Scientist: The target is biotin--[acetyl-CoA-carboxylase] ligase from Nocardia farcinica.

Target sequence: MDVTRLRRGVESPELSLFSRVEVVEATGSTNADLIARASDPGAAGTVLLAETQQAGRGRHARSWTSPPRAQIAMSMLVRPRGRAPAVLGWLPLLTGVAVVDALRAAAGVPAELKWPNDVLIGGRKVAGILAEVAASGGTPAVVVGVGVNVSLSAAELPVPHAISLELAGAAQVDRTAVVLAILAEFSRRFDARGPARGGPPPPRARRRGGPRGLGGPPRPPPPPPPPAAAPPPGGAPASTWRSAHAAGWSS

Starting minibinder: MEKIIEVTVKTVDELDKAFEDAEDELMELAREVPPDEFVRLRIEPKYEDGVYKVRFIYRIEKK

The two are predicted to dock like this:
Amino acid sequence: MDVTRLRRGVESPELSLFSRVEVVEATGSTNADLIARASDPGAAGTVLLAETQQAGRGRHARSWTSPPRAQIAMSMLVRPRGRAPAVLGWLPLLTGVAVVDALRAAAGVPAELKWPNDVLIGGRKVAGILAEVAASGGTPAVVVGVGVNVSLSAAELPVPHAISLELAGAAQVDRTAVVLAILAEFSRRFDARGPARGGPPPPRARRRGGPRGLGGPPRPPPPPPPPAAAPPPGGAPASTWRSAHAAGWSS
Amino acid sequence: MEKIIEVTVKTVDELDKAFEDAEDELMELAREVPPDEFVRLRIEPKYEDGVYKVRFIYRIEKK
Repeated sequence: MDVTRLRRGVESPELSLFSRVEVVEATGSTNADLIARASDPGAAGTVLLAETQQAGRGRHARSWTSPPRAQIAMSMLVRPRGRAPAVLGWLPLLTGVAVVDALRAAAGVPAELKWPNDVLIGGRKVAGILAEVAASGGTPAVVVGVGVNVSLSAAELPVPHAISLELAGAAQVDRTAVVLAILAEFSRRFDARGPARGGPPPPRARRRGGPRGLGGPPRPPPPPPPPAAAPPPGGAPASTWRSAHAAGWSS
Repeated sequence: MEKIIEVTVKTVDELDKAFEDAEDELMELAREVPPDEFVRLRIEPKYEDGVYKVRFIYRIEKK
């Protein structure tokens, strides 16, 4: 990672959700590292990246360590604005849409979301998302982890159904540019919600007058098919998709 | 210790309610932990066989 470019990038208005970037050579879990800091109000806006992430190990070495710098292993610590934490469960979906759009823009790959939190290219997993919430009596903190397979060869992939950006045809992937794109797409969706987001709160009236005044992403991704070809279960629910992810995070 | 709650629902409205209930449970647990502890919630939703399945995994951890 180019730490200078990352720090400069988070100074831009588009990334105002973030205030600091930390890059470490190796860790067990970037999510666990940020979760441990979640009760510190000053930790909000931290992005933590690791050049190598050592997955937990089973008795038979089922866990696998990526070659250094062949992946993006990133976590973001954010605090929802306002008092509508009820949409924290939609965070994996919001992040998934952000990652798909970022990979399409920054790596030129036909990324798709397997609802809610697996990112696929041609039915094979290129990225994974893990969202966790920490609470200790104050406003909860959210830690969102994103792992992207960038330059791994077929032999280096952790599972047979995985792919990397380079195996998918992305040439000369700039991992720093991909990170900045993910942060920008996430920030845009996370910040897209204010009461005046170009209209009324999402129409949750069918649920008792709009339970949380929540909006969401412009369109929820398709539901996860166990085969990837299935339409979203929320085709009808998707046309009525509450947009809860973006709105909840904005409020 | 882990507390795991699993929910299977058919509609987005039911799924949204399950998320609300899980967040209410999180905040309730968080009010009861000592100052040197916090509650960690992981939400693992998926869609299978026409239904939404969600695991809510709560852990109490030291700061």

All structures and binding effects discussed here are computed, not measured.

What happens with leucine in place of the binder's Phe19 and phenylalanine in place of Leu41?

Colleague: Predicted affinity is about the same. On the binder's second strand, Phe41 keeps the backbone hydrogen bond to target Val133 and adds packing there and on Leu88. In the binder's first helix, Leu19 loses target Trp90, so gain and loss may cancel.

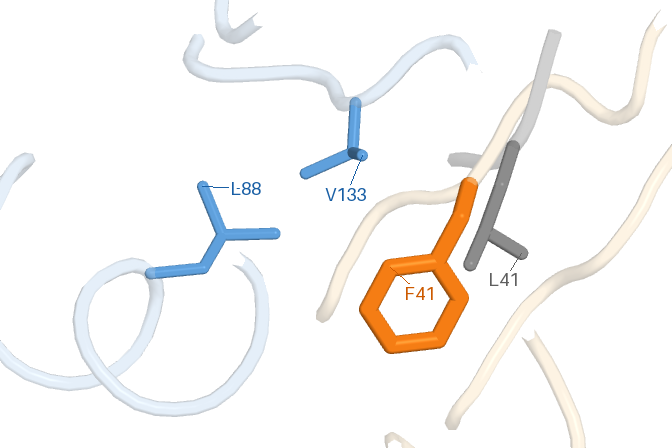
Phenylalanine in place of Leu41 near Leu88 and Val133, with the old side chain gray, the new orange and target residues blue. In every panel, a dashed line is a polar contact in that particular model; the text goes by what most predictions agree on, which may be fewer bonds.

Scientist: And leucine in place of Phe19 with methionine in place of Leu26?

Colleague: That ranks far worse. These helix positions lose target Trp90 and Ala135, respectively, and binder Pro45 and Tyr47 leave target Trp115. Neither mutation can be blamed alone.

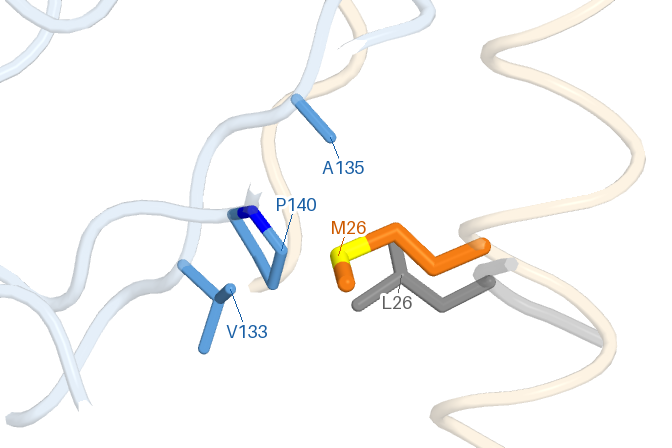
Methionine in place of Leu26, near target Val133, Ala135 and Pro140.

Scientist: What about proline in place of Ile43 and lysine in place of Glu61?

Colleague: Predicted affinity is far lower. Both original strand residues only graze the target, and the variant has no reliable pose. Proline lacks a backbone amide hydrogen and might disrupt the strand that pairs with the target.

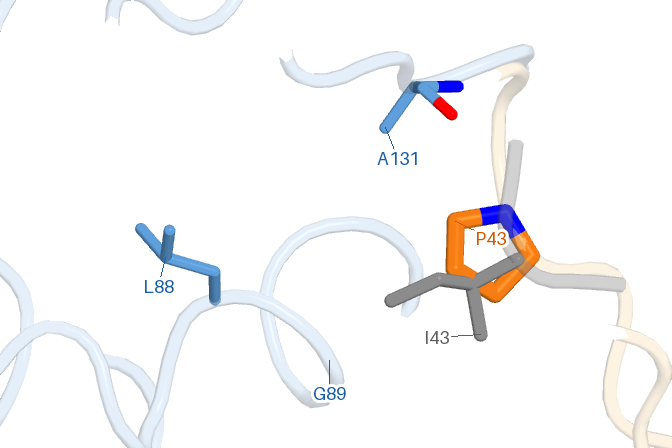
Proline in place of Ile43, overlaid on the earlier pose near target Leu88, Gly89 and Ala131.

Scientist: Tyrosine in place of Leu26, with methionine in place of Ile43?

Colleague: It is a far poorer predicted binder, with no dependable pose to explain why. Leu26 normally rests against target Val133 and Ala135, where a large ring may not fit.

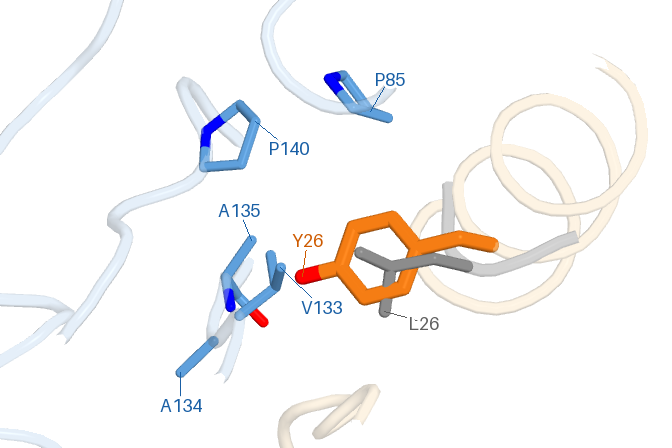
Tyrosine in place of Leu26, near target Val133, Ala135 and Pro140.

Scientist: How do glutamine in place of Glu20 and lysine in place of Arg42 fare?

Colleague: They rank level with the start. Gln20 gains contact with target Ala86, while Lys42 still lies against target Leu130 and Glu132 but lacks arginine's salt bridge to the latter.

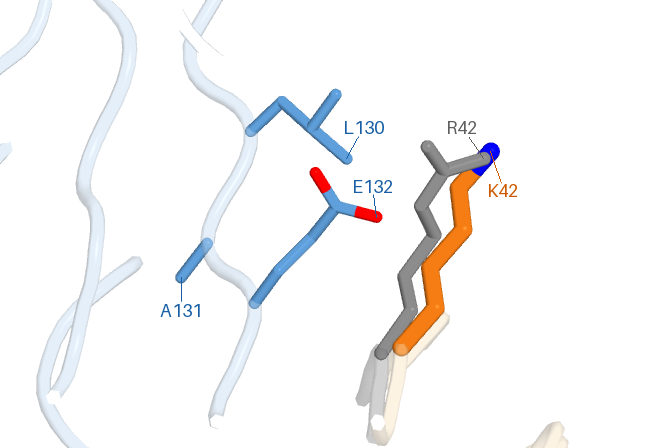
Lysine in place of Arg42, near target Leu130, Ala131 and Glu132.

Scientist: The next step puts leucine in place of Ala30 and glutamine in place of Tyr47.

Colleague: It is predicted to impair binding. Leu30 keeps alanine's target partners, Ala135 and Ser136, but Gln47 gives up target Trp115 and Pro223. Losing the strand's aromatic ring may be the cost, though binder Leu26 also slips off target Val133.

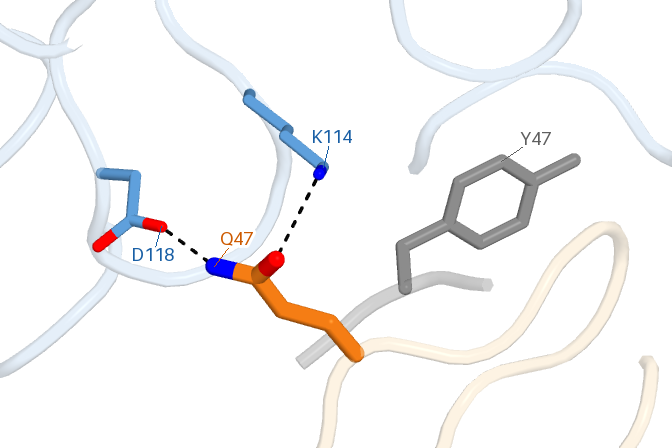
Glutamine in place of Tyr47 near target Lys114 and Asp118, with the old binder overlaid on the new pose.

Scientist: What of phenylalanine in place of Asp16 and leucine in place of Phe38?

Colleague: Predicted binding hardly changes. Position 16 trades a hydrogen bond to target Trp90 and a salt bridge to Arg207 for packing on Gly89. Leu38 only brushes target Ile35, Ala134 and Ser136, where phenylalanine packed. The contacts don't explain this tolerance.

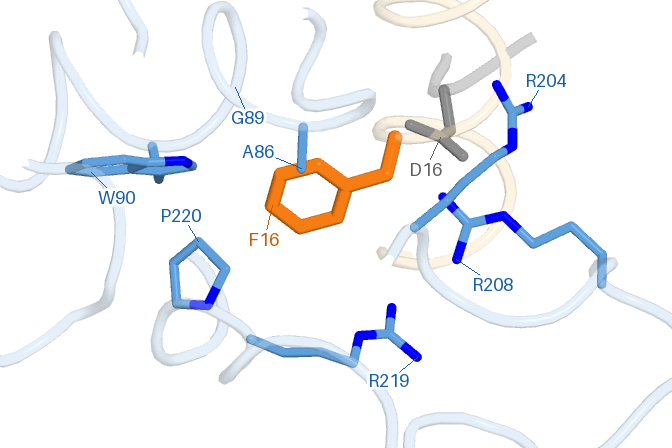
Phenylalanine in place of Asp16, near target Ala86, Gly89 and Trp90.

Scientist: And leucine in place of Val12 with tyrosine in place of Phe38?

Colleague: That ranks about the same. Tyr38 preserves the ring and its packing partners. Leu12 loosens from target Trp90, while binder Asp16 gains packing there.

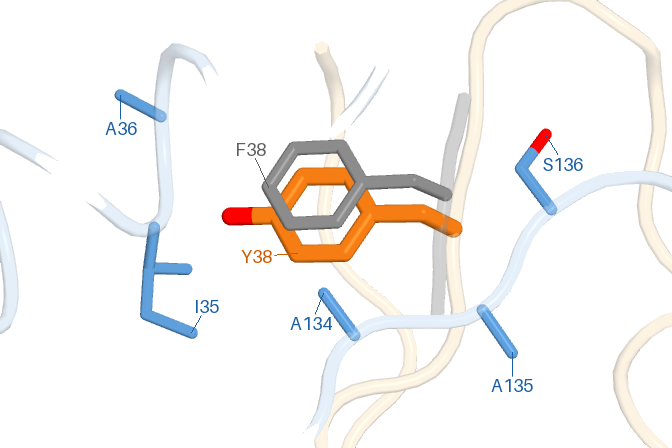
Tyrosine in place of Phe38, near target Ile35, Ala134 and Ser136.

Scientist: Isoleucine in place of Leu15, with tryptophan in place of Tyr52?

Colleague: Predicted affinity is lower, so the start remains the current lead. Ile15 loses target Trp90 and Trp115, and Trp52, on the third strand, moves from target Trp115 to Pro224. Poorer coverage of those tryptophans is a plausible cause.

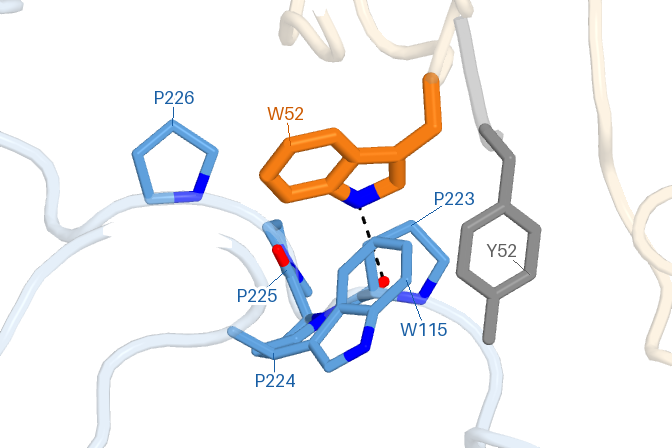
Tryptophan in place of Tyr52 near target Trp115 and Pro224, with the old binder overlaid on the new pose.

Scientist: What about tryptophan in place of Glu23 and alanine in place of Leu41?

Colleague: This ranks better and becomes the current lead. Glu23 hydrogen-bonded to the target backbone at Ala86, Leu88 and Gly89. Trp23 instead spreads across target Arg83, Ala84, Pro85, Leu88 and Pro140, a largely nonpolar patch that may suit its broad ring. Ala41 retains the backbone bond to target Val133, which needs no large side chain, and binder Asp24 gains a salt bridge to target Arg83. The two mutations' effects can't be separated.

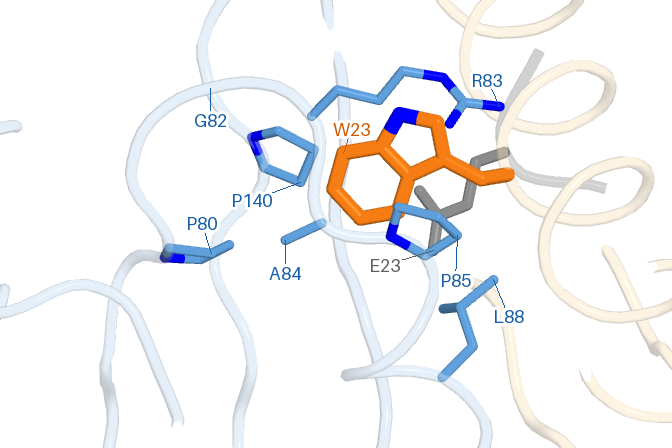
Tryptophan in place of Glu23, near target Arg83, Pro85, Leu88 and Pro140.

Scientist: From there, valine in place of Phe19 and glutamate in place of Asp24?

Colleague: They are predicted to diminish binding greatly. Val19 keeps target Gly89 and adds Pro85, but binder positions 23 and 24 both lose target Arg83. Valine branches close to the backbone and suits helices poorly, which might contribute.

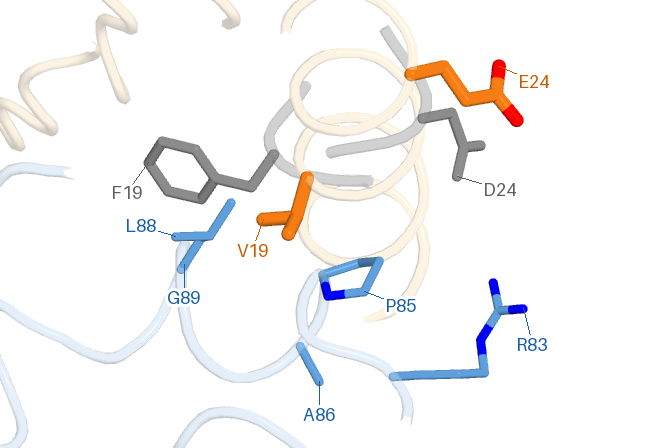
Valine in place of Phe19 and glutamate in place of Asp24, near target Arg83, Pro85 and Gly89.

Scientist: And valine in place of Phe19 with threonine in place of Glu20?

Colleague: That also ranks far worse. Val19 shifts from target Gly89 to Pro85 and Leu88, while binder positions 20, 23 and 24 all lose target Arg83. Valine is the common suspect, although it never appears alone.

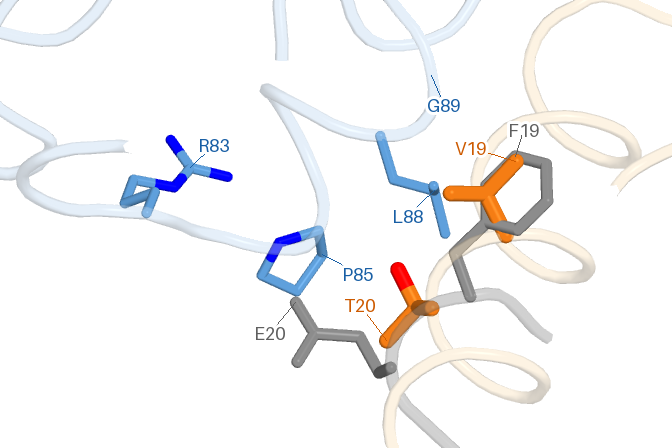
Valine in place of Phe19 and threonine in place of Glu20, near target Arg83, Pro85 and Leu88.

Scientist: How about proline in place of Asp13 and phenylalanine in place of Tyr47?

Colleague: Predicted affinity holds steady. Pro13 gives up a salt bridge to target Arg219. Phe47 still meets target Trp115 and Pro226, suggesting that the ring matters more than the hydroxyl.

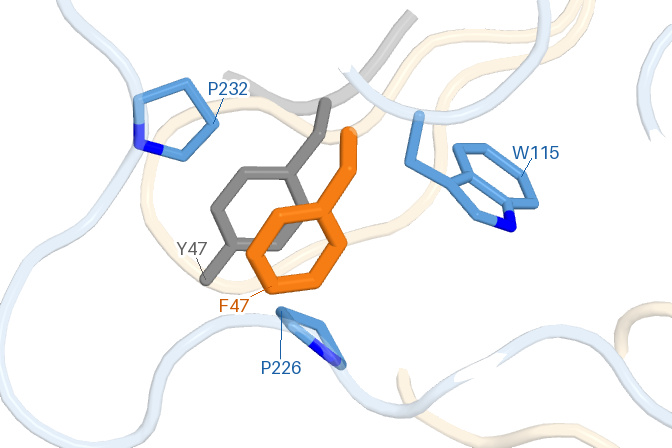
Phenylalanine in place of Tyr47 near target Trp115, Pro226 and Pro232, with the old binder overlaid on the new pose.

Scientist: Glutamate in place of Asp16, with asparagine in place of Asp24?

Colleague: It ranks alongside the current lead, which stays. The longer Glu16 reaches target Trp90 with a hydrogen bond, while binder positions 23 and 24 lose target Arg83. Either these effects offset, or losing Arg83 alone doesn't explain the valine results.

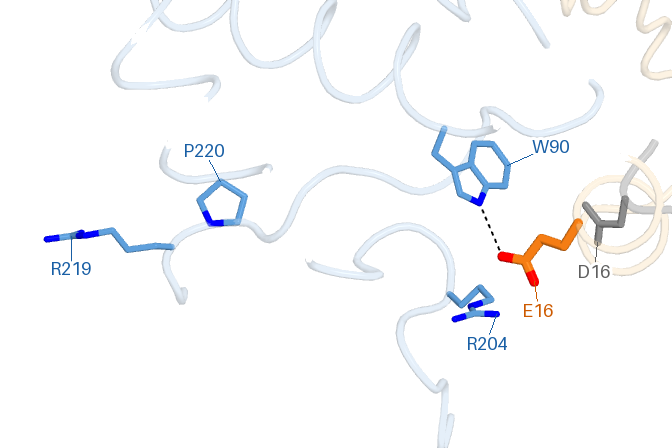
Glutamate in place of Asp16, near target Trp90 and Arg219.

Scientist: The next step has glycine in place of Ala22 and alanine in place of Ile43.

Colleague: The pair is predicted to improve binding and is carried forward. Gly22 still only skims target Leu88, and Ala43 still rests against it. Binder Phe56 now reaches Leu88 too, and Trp23 adds target Val87. The smaller side chains may together let this target helix settle closer.

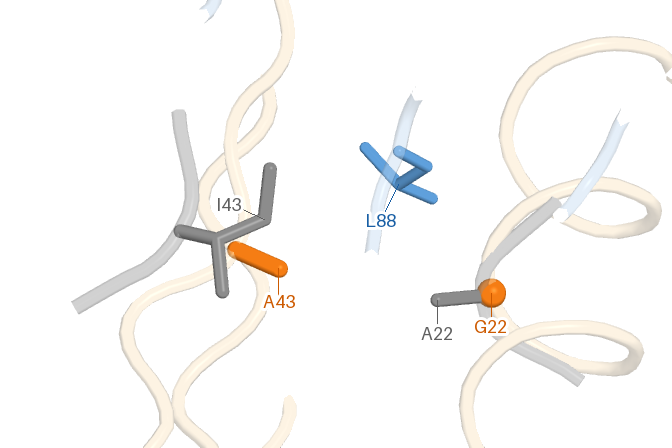
Alanine in place of Ile43 and glycine in place of Ala22, near target Leu88.

Scientist: And glutamine in place of Trp23 with glutamate in place of Ala43?

Colleague: That is a poorer predicted binder. Of tryptophan's target partners, Gln23 keeps only Leu88. Glu43 puts a charge against that same leucine, and binder Phe56 leaves it. Lost packing and a poorly hydrated charge could both contribute.

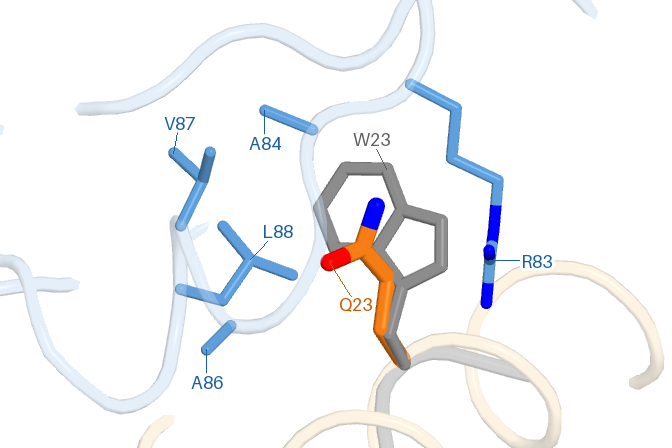
Glutamine in place of Trp23 near target Arg83, Val87 and Leu88, with the old binder overlaid on the new pose.

Scientist: Which design ranks best overall?

Colleague: The one carrying Gly22, Trp23, Ala41 and Ala43, which ranks far better than the start.

Its sequence: MEKIIEVTVKTVDELDKAFEDGWDELMELAREVPPDEFVRARAEPKYEDGVYKVRFIYRIEKK

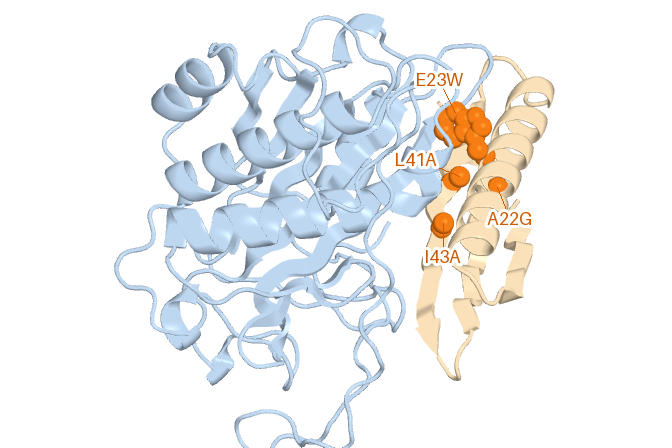
The final complex, with the target pale blue, the binder pale orange and side chains that differ from the start as orange spheres.

Scientist: So what does this target want from a binder?

Colleague: The predictions favor a broad aromatic at binder position 23, against target Pro85, Leu88 and Pro140, combined with small residues at 22, 41 and 43. Binder positions 39 and 41 pair through their backbones with target Ala135 and Val133, with Leu26 packed alongside. Binder Leu15 and Phe19 cover target Trp90, while rings at 47 and 52 meet target Trp115. The salt bridges from binder positions 13, 16, 24 and 42 appear more negotiable.

Judging from paired mutations, the predictions argue against valine at 19, methionine or tyrosine at 26, glutamine at 23 or 47, and proline, methionine or glutamate at 43. They also disfavor combining isoleucine at 15 with tryptophan at 52.